Mutational analysis of a minibinder against a bacterial acyl-CoA thioesterase

The target was a bacterial acyl-CoA thioesterase, or possibly one domain of it. The site comprised a stretch of β-strand, the face of a nearby helix and the surrounding loops. Structures and binding effects alike were computed, and none of the binders was made or assayed.

Target sequence: METPQTVVSLEELVLPALANHHGTLFAGQGLQLMAKAAYLAARAHARRDIVMAGVKSVDFLRPVPVGHTLTLRAQVVRSGRASMTVRVLGSSAAVAQPAQEVLQGEFELVAIDADGRPATIQRDQQDKENTHEQSH

Starting binder, 77 residues: SKFLSIEDVELLRKAMREYGSDDVDEVMEKFPEVKRRLDKLIKSPKEKGWISSEEDRKGFLEVLGGFAKDADDFDNN

The two are predicted to dock like this:
């Protein structure tokens, strides 16, 4: 909260294979790309294997035409002992045009150990390694 | 509440497990509450032009089903 959390950015060129017959990105493809960005941000933040616990929210704001670049920025906005909420913002732009917001979502992810059980996020352990001495 | 919630994904997950199928359309046919909630969730993206065909709708629901299935494997263990 007090410092910026891990941010991951993905870029995807929307080609016809990702689009419906109206020339816009499939909703399922948009959702899947957001989930990928969220997973990568959580993995980078926790430095552990990650599982998706659920989808907190998703908004489809406006369609994304073929030929646009879709940019997804995923940021950990809440971190508990093993759980994370990752906010994903998607924007799209045609060549030489300003970007517009097209997608947003929040995803719930959990760090796990080798046994598949929730595990303490290692970034929090690094914060605890700051040493100080007390007298008195 | 937003377009998708954890509660909606959990409801779908439990219904898929109870029915024994990953086919979301079949699950919706068997579980009216799941159908009611998912139909409401699809309404806004349809109005905004993100879901304009049956292919769009099925593909979107399949992604949701995948999330629900994977979350079950780890969320409760």
């Amino acid at each position: 909260m007090e410092t910026p959390q891990t941010v991951v950015s993905l870029e995807e060129l929307v080609l016809p294979a990702l689009a419906n017959h109206h020339g816009t990105l499939f909703a399922g493809q948009g959702l899947q790309l957001m989930a990928k960005a969220a997973y990568l941000a959580a993995r980078a933040h926790a430095r552990r294997d990650i599982v998706m616990a659920g989808v907190k929210s998703v908004d489809f704001l406006r369609p994304v035409p073929v030929g646009h670049t879709l940019t997804l920025r995923a940021q950990v906005v809440r971190s508990g002992r093993a759980s994370m909420t990752v906010r994903v913002l998607g924007s799209s732009a045609a060549v030489a045009q300003p970007a517009q917001e097209v997608l947003q979502g929040e995803f719930e992810l959990v760090a796990i150990d080798a046994d598949g059980r929730p595990a303490t996020i290692q970034r929090d352990q690094q914060d605890k390694e700051n040493t100080h001495e007390q007298s008195h | 509440s937003k377009f998708l919630s954890i509660e909606d994904v959990e409801l779908l997950r439990k219904a898929m497990r109870e029915y024994g199928s990953d086919d979301v359309d079949e699950v919706m046919e068997k579980f009216p509450e799941v159908k009611r909630r998912l139909d409401k969730l699809i309404k806004s993206p349809k109005e905004k032009g993100w879901i304009s065909s049956e292919e769009d709708r099925k593909g979107f629901l399949e992604v949701l089903g995948g999330f629900a299935k994977d979350a079950d494997d780890f969320d409760n263990n």

Initially, binder residues 2 to 4 lay against target Val55, Ser57 and Val58. Binder Trp50 sat among the target loops, and the binder's fourth helix extended from target Phe26 past Leu31 to Val51. Both chains had a Phe60. All mutations refer to the binder, and each step was compared with the working design, the best variant up to that point.

Step 1. The pair p.Phe3His/p.Asp56Ser was expected to hurt binding severely and was dropped. Binder Phe3, in the N-terminal strand, had rested on target Val58, while binder Asp56, in the fourth helix, had hydrogen-bonded to target Asn20 and touched Phe26. The variant could not be placed reliably on the target, and neither mutation could be singled out as the cause.

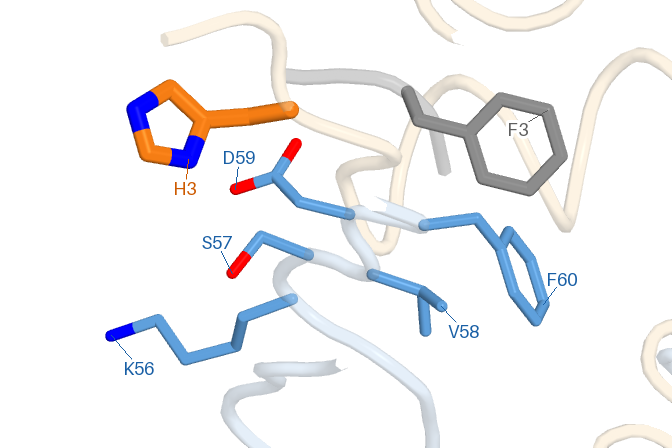
The p.Phe3His site, with the old side chain in gray, the new one in orange and target Lys56 to Phe60 in blue. The close-ups each come from a single predicted structure, whose polar contacts are dashed; the text follows the consensus of the predictions, so the two can differ.

Step 2. With p.Leu4Ser, in the same strand, predicted binding was essentially unchanged, and the starting design was retained. The small polar serine gave up leucine's contact with target Val55, and binder Phe3 left target Val58. Binder Ile6 reached target Lys56, which may have offset these losses.

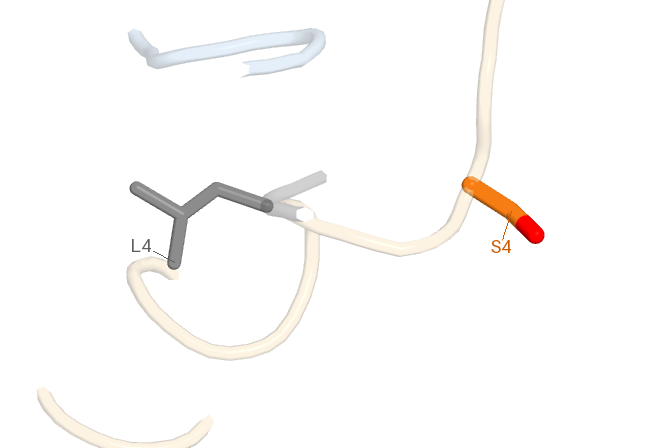
The p.Leu4Ser site, with the previous binder superimposed on the new pose and no target residue near enough to draw.

Step 3. The variant p.Lys2Ser/p.Pro45Leu was predicted to bind more tightly and became the working design. Near the N terminus, Lys2 had lain against target Ser57, whereas Ser2 hydrogen-bonded to the backbone of target Phe60. In the third helix, Leu45 touched that same phenylalanine, as proline had. Binder Leu4 and Ile6 gained main-chain hydrogen bonds to target Val58 and Lys56, respectively, and binder Phe3 met target Asp59. This strand pairing probably outweighed the contacts lost at target Val55 and Phe26, although the two mutations' contributions were not separated.

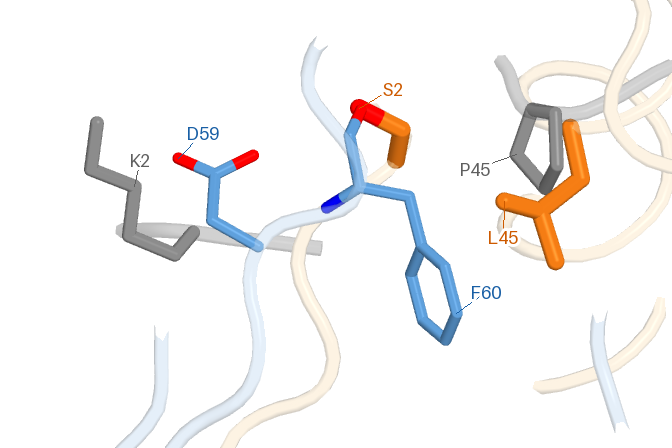
The p.Lys2Ser/p.Pro45Leu sites beside target Asp59 and Phe60, with the previous binder overlaid on the new pose.

Step 4. The modelled interface improved with p.Phe3Asp, which was carried forward. Phenylalanine had leaned on target Ser57 and Asp59. Aspartate made hydrogen bonds involving backbone atoms with target Val58, Asp59 and Phe60, while binder Ser2 lost its main-chain bond to the last of these. Hydrogen bonding apparently suited this stretch better than aromatic packing, even with a second negative charge close to target Asp59.

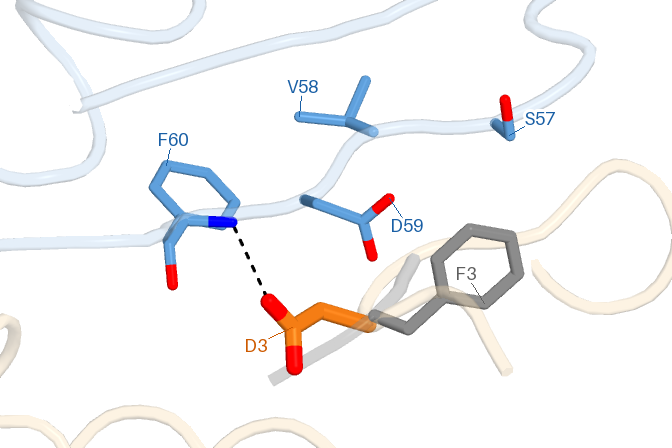
The p.Phe3Asp site alongside target Ser57, Val58, Asp59 and Phe60.

Step 5. At the N terminus, p.Ser1Met made no appreciable difference to predicted binding and was not kept. Serine and methionine both merely grazed target Asp59, so the longer, hydrophobic side chain found nothing further to cover.

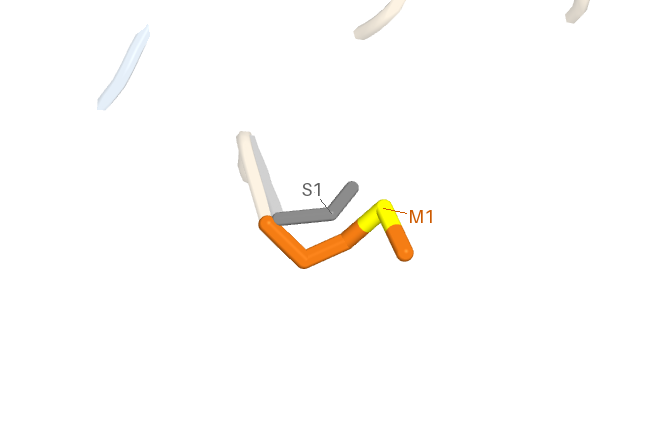
The p.Ser1Met site, with no target residue within drawing distance.

Step 6. Under p.Leu4Gln/p.Lys48Tyr the modelled interface deteriorated sharply, and the pair was rejected. Leu4 had paired with the backbone of target Val58, but Gln4 paired with target Phe60. Binder Ile6 moved to target Val58, binder Ser5 bonded to target Asp59, and binder Asp3 lost its bonds to both, suggesting that the strand had slipped by two residues. In the third helix, Lys48 had bonded to the backbone of target Phe60, whereas Tyr48 only brushed target Pro63. Either mutation, or both, could have been responsible.

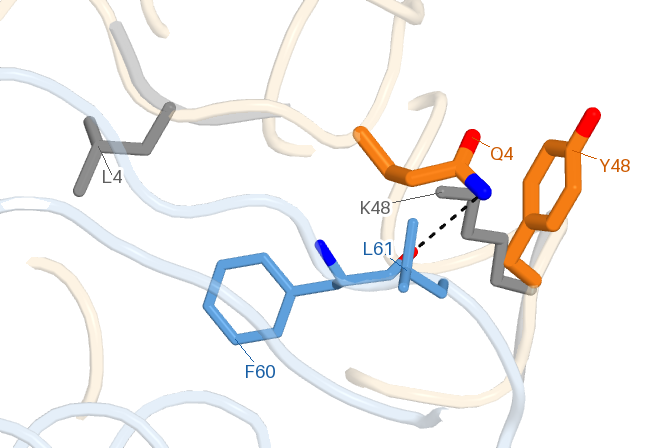
The p.Leu4Gln/p.Lys48Tyr sites near target Phe60 and Leu61, with the previous binder superimposed on the new pose.

Step 7. In the first helix, p.Val9Phe was expected to help binding and entered the working design. Valine had reached only target Val55, while phenylalanine covered Gly54 as well. Glycine leaves the backbone exposed, which plausibly gave the flat ring a surface to lie on. Binder Phe67 and Ala71 also gained contacts with target Met52 and Ala53, respectively, although binder Asp3 no longer rested against target Phe60.

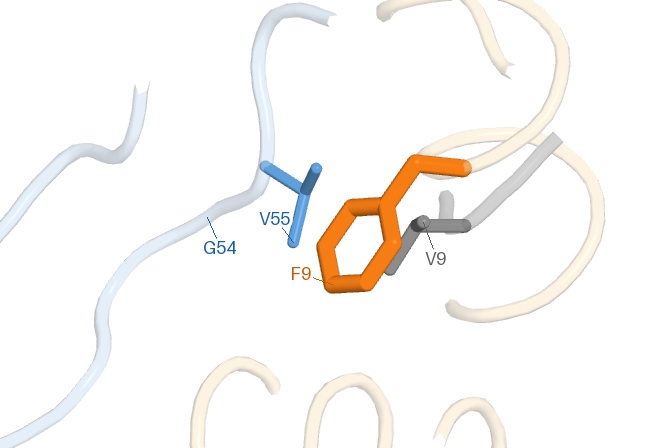
The p.Val9Phe site next to target Gly54 and Val55.

Step 8. Predicted binding stayed level with p.Ile6Gln, at the start of the first helix, and isoleucine was retained. Both residues lay against target Lys56 and shared a main-chain hydrogen bond with it, a bond that requires no particular side chain. Binder Phe67 lost contact with target Val55 at no evident cost.

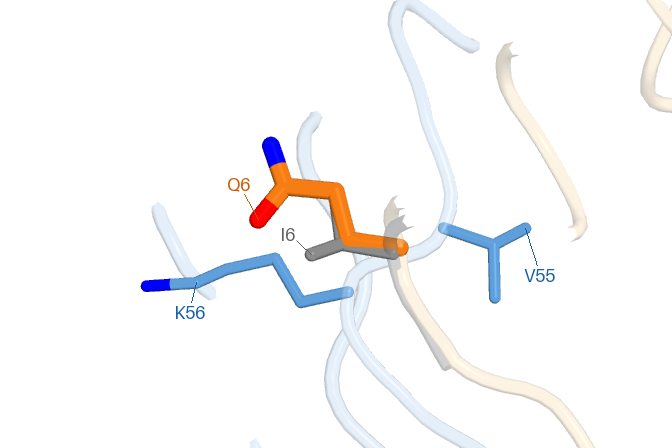
The p.Ile6Gln site with target Val55 and Lys56.

Step 9. The fourth-helix mutation p.Asp70Glu was expected neither to help nor to hurt, and was not adopted. Aspartate had scarcely reached target Met52. The longer glutamate lay against target Val51 and Met52 and hydrogen-bonded to Tyr39 and the Met52 backbone, while binder Asp3 regained its packing against target Phe60. These added contacts left the neutral outcome unexplained.

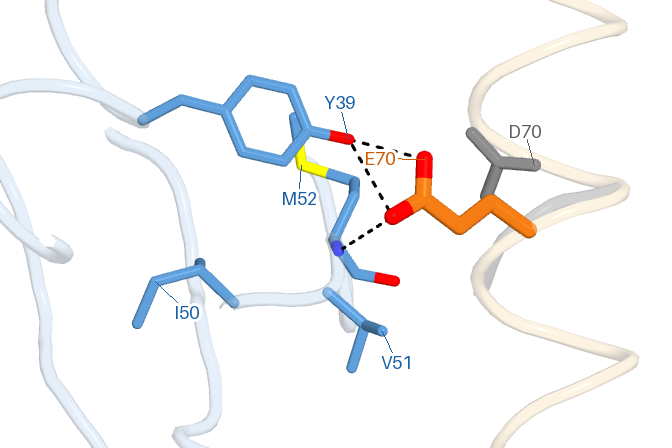
The p.Asp70Glu site with target Tyr39, Ile50, Val51 and Met52.

Step 10. A binder carrying p.Leu4His was predicted to bind more weakly, so leucine stayed. Leu4 had both packed against target Val58 and paired with its backbone, whereas histidine held no stable contact. Binder Trp50 and Leu64 picked up contacts, and binder Phe74 traded target Ala53 for Ile112, without making up the difference. Position 4 probably mattered more once the strands had paired, which would explain why serine was tolerated in step 2.

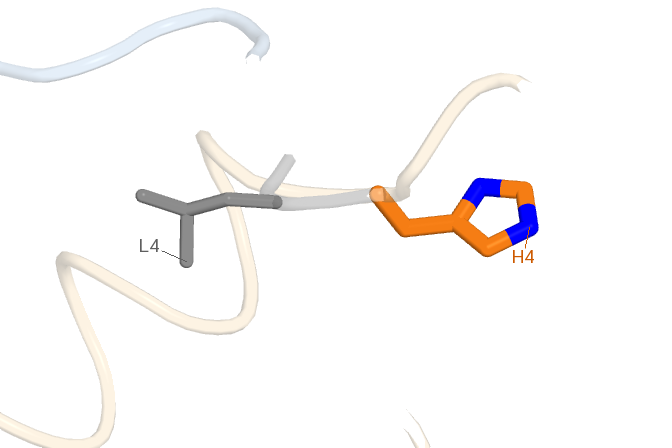
The p.Leu4His site, with the previous binder overlaid on the new pose and no target residue close enough to show.

Step 11. The modelled interface held steady with p.Ile6Tyr, which was set aside. Tyrosine reproduced isoleucine's packing and main-chain bond at target Lys56, and its larger ring acquired no additional partner.

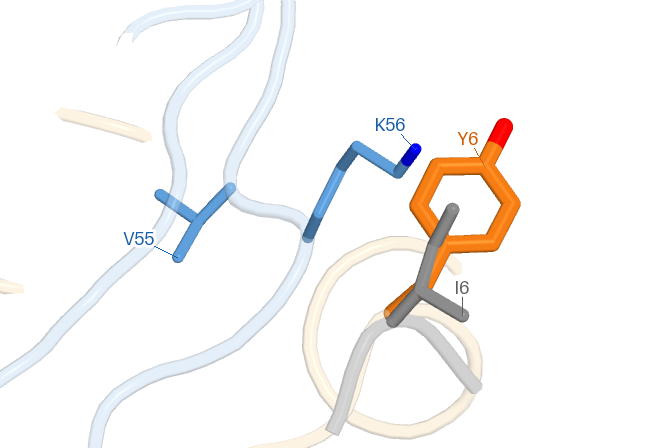
The p.Ile6Tyr site beside target Val55 and Lys56.

Step 12. The combination p.Ile6Gln/p.Asp70Glu was predicted to bind about as well as the working design and did not replace it. Gln6 preserved the contacts with target Lys56, Glu70 again engaged target Tyr39, Val51 and Met52, and binder Phe67 again left target Val55. Two individually neutral mutations thus showed no sign of cooperating.

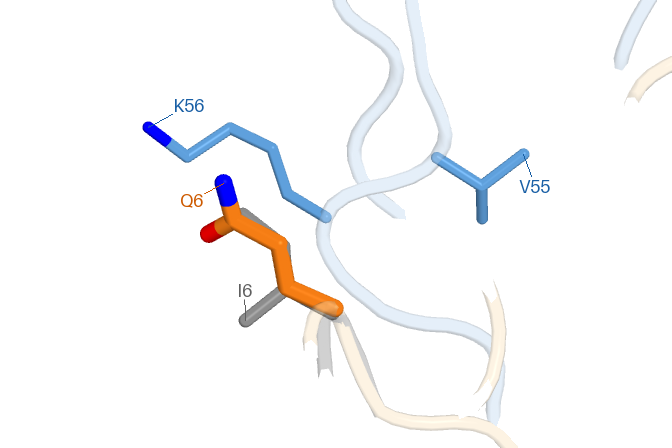
The p.Ile6Gln site in the double mutant, with target Val55 and Lys56.

Step 13. Reversing a charge in the third helix with p.Lys46Glu left predicted binding much as it was, and lysine was kept. Neither residue made a persistent contact with the target, which presumably made the sign of the charge unimportant.

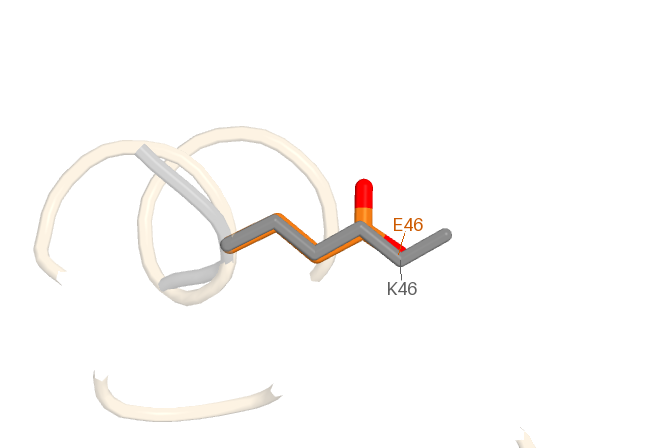
The p.Lys46Glu site, with no target residue near enough to appear.

Step 14. The loop mutation p.Trp50Lys was expected to hurt binding greatly and was discarded. Tryptophan had nestled among target Leu25, Ala27, Phe60, Arg62, Pro63, Val64 and Leu103, with a hydrogen bond to the Arg62 backbone. Lysine kept only target Phe60, Arg62 and Pro63, and bonded to the backbone of that Phe60 as binder Lys48 ceased to. A slender, charged chain was probably a poor filling for this largely hydrophobic pocket, and new hydrogen bonds from binder Asp56 and Ala71 did not compensate.

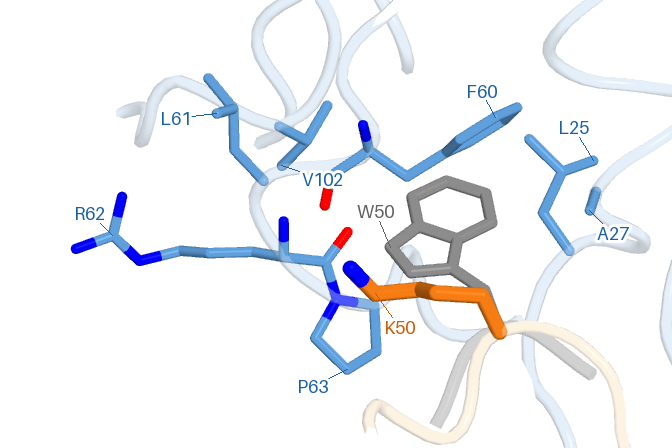
The p.Trp50Lys site among target Leu25, Ala27, Phe60 to Pro63 and Val102.

Step 15. No clear change in predicted binding followed p.Ser2Asn, and serine remained. Ser2 had only skimmed target Ser57 to Asp59, whereas asparagine lay against both of those residues and hydrogen-bonded to the latter. A polar contact so near the chain end may have gained little over hydrogen bonding to water.

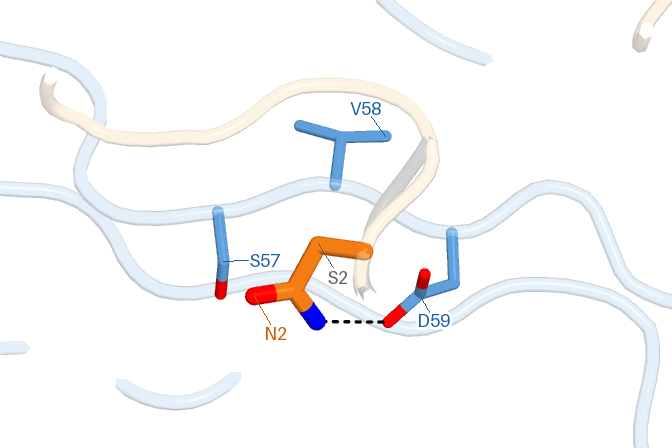
The p.Ser2Asn site with target Ser57, Val58 and Asp59.

Step 16. With p.Phe60Trp/p.Phe74Leu, both in the fourth helix, the modelled interface deteriorated, and neither mutation was retained. Binder Trp60 kept phenylalanine's contacts with target Ala27 and Gly28 but lost target Leu31 and Phe60. Binder Leu74 still touched target Val51, Ala53, Val110 and Pro118. Binder Trp50 lost its bond to the target Arg62 backbone, while binder Ala71 gained one to target Met52. The pattern suggested that the larger ring fitted poorly, but a cost from the smaller Leu74 could not be excluded.

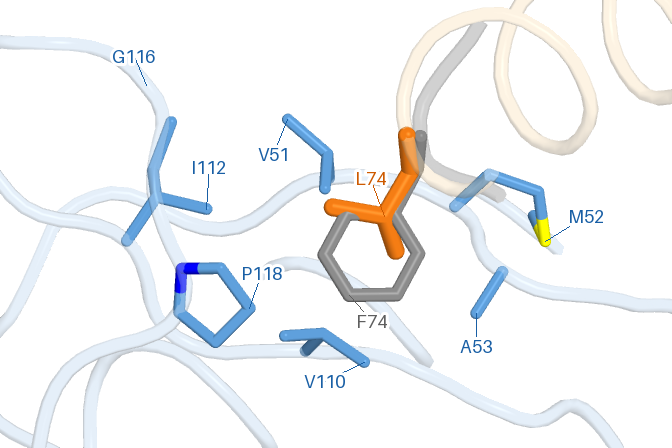
The p.Phe74Leu site among target residues including Val51, Ala53, Val110 and Pro118.

Step 17. The double mutant p.Phe9Leu/p.Trp50Met was predicted to bind far more weakly and was rejected. Leu9 touched target Val55 but no longer covered Gly54. Met50 gained a main-chain bond to target Ala27 but lost Leu25, Val64, Leu103 and the bond to Arg62. Binder Gly49 formed new hydrogen bonds, while the fourth helix shed contacts with target Gly28, Leu31 and Met52. Given steps 7 and 14, the loss of either ring could have contributed.

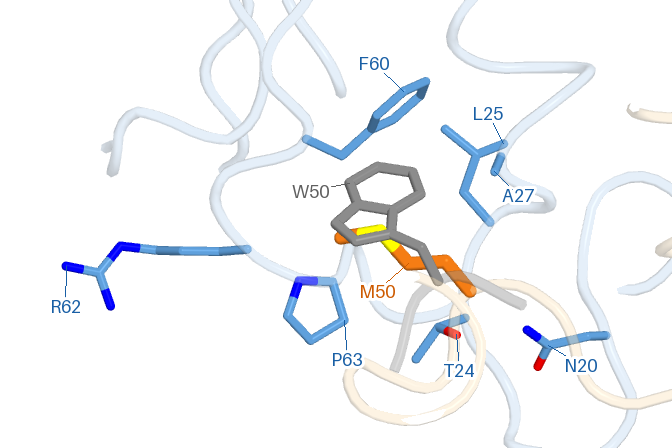
The p.Trp50Met site with target Asn20, Thr24, Leu25, Ala27, Phe60, Arg62 and Pro63.

Step 18. In the binder strand, p.Ser5Glu was expected to have little effect and was not carried forward. Serine had only brushed target Val55 and Lys56, and glutamate added an equally faint contact with Ser57. Binder Phe74 reached target Ile112 without apparent benefit.

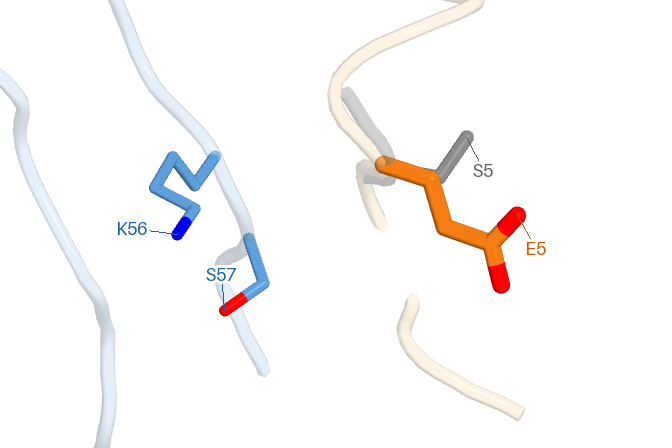
The p.Ser5Glu site beside target Lys56 and Ser57.

Step 19. The fourth-helix variant p.Phe67Ile was predicted to bind comparably, and phenylalanine was kept. The ring had spanned target Leu31, Ala35, Met52 and Val55, whereas isoleucine reached only Leu31. Binder Phe74 gained target Ile112, but the contacts did not readily explain why so much lost packing was tolerated.

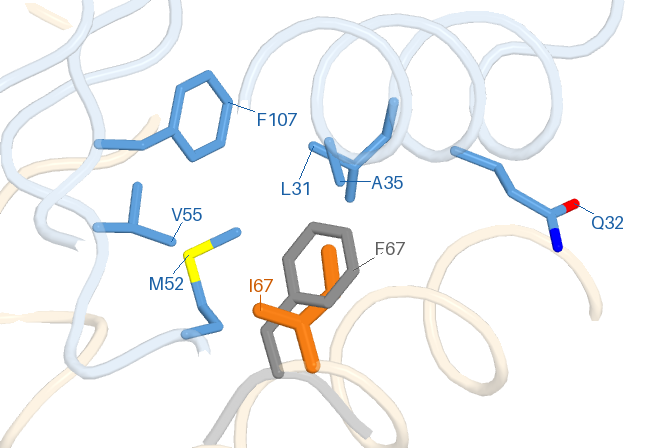
The p.Phe67Ile site with target Leu31, Gln32, Ala35, Met52, Val55 and Phe107.

The best design overall was that of step 7, which carried p.Lys2Ser/p.Phe3Asp/p.Val9Phe/p.Pro45Leu. It was predicted to bind far more tightly than the starting binder, and its interface was modelled with confidence.

Final sequence: SSDLSIEDFELLRKAMREYGSDDVDEVMEKFPEVKRRLDKLIKSLKEKGWISSEEDRKGFLEVLGGFAKDADDFDNN

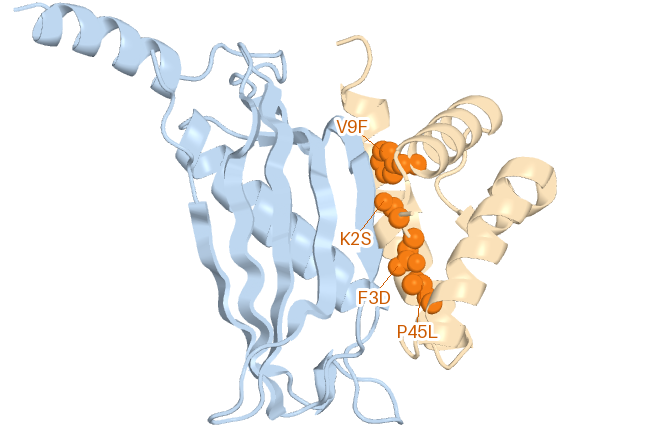
The final complex, with the target in pale blue, the binder in pale orange and the side chains that differ from the start as orange spheres.

Against this target, the predictions favored a binder whose N-terminal segment paired with the backbone of target Lys56 to Phe60. Binder positions 3, 4 and 6 carried that pairing. Aspartate was preferred to phenylalanine at position 3, leucine suited position 4 beside target Val58, and position 6 accepted isoleucine, glutamine or tyrosine. Binder Ser2 and Leu45 were favored as a pair, and binder Lys48 supplied a further bond to the target Phe60 backbone.

The predictions also favored aromatic rings matched to their surroundings: tryptophan at binder position 50 in the pocket between the target loops, and phenylalanine at position 9 over target Gly54 and Val55. Binder Phe60, Val63, Phe67, Ala71 and Phe74 completed the interface with a hydrophobic helical face, on which position 67 tolerated isoleucine.

The changes to avoid, by these predictions, were flexible replacements for binder Trp50, polar residues at position 4 once the strand had paired, and the combinations p.Phe3His/p.Asp56Ser and p.Phe60Trp/p.Phe74Leu. Little was to be expected from the substitutions tried at binder positions 1, 5 and 46, or from the extra hydrogen bonds of Asn2 and Glu70.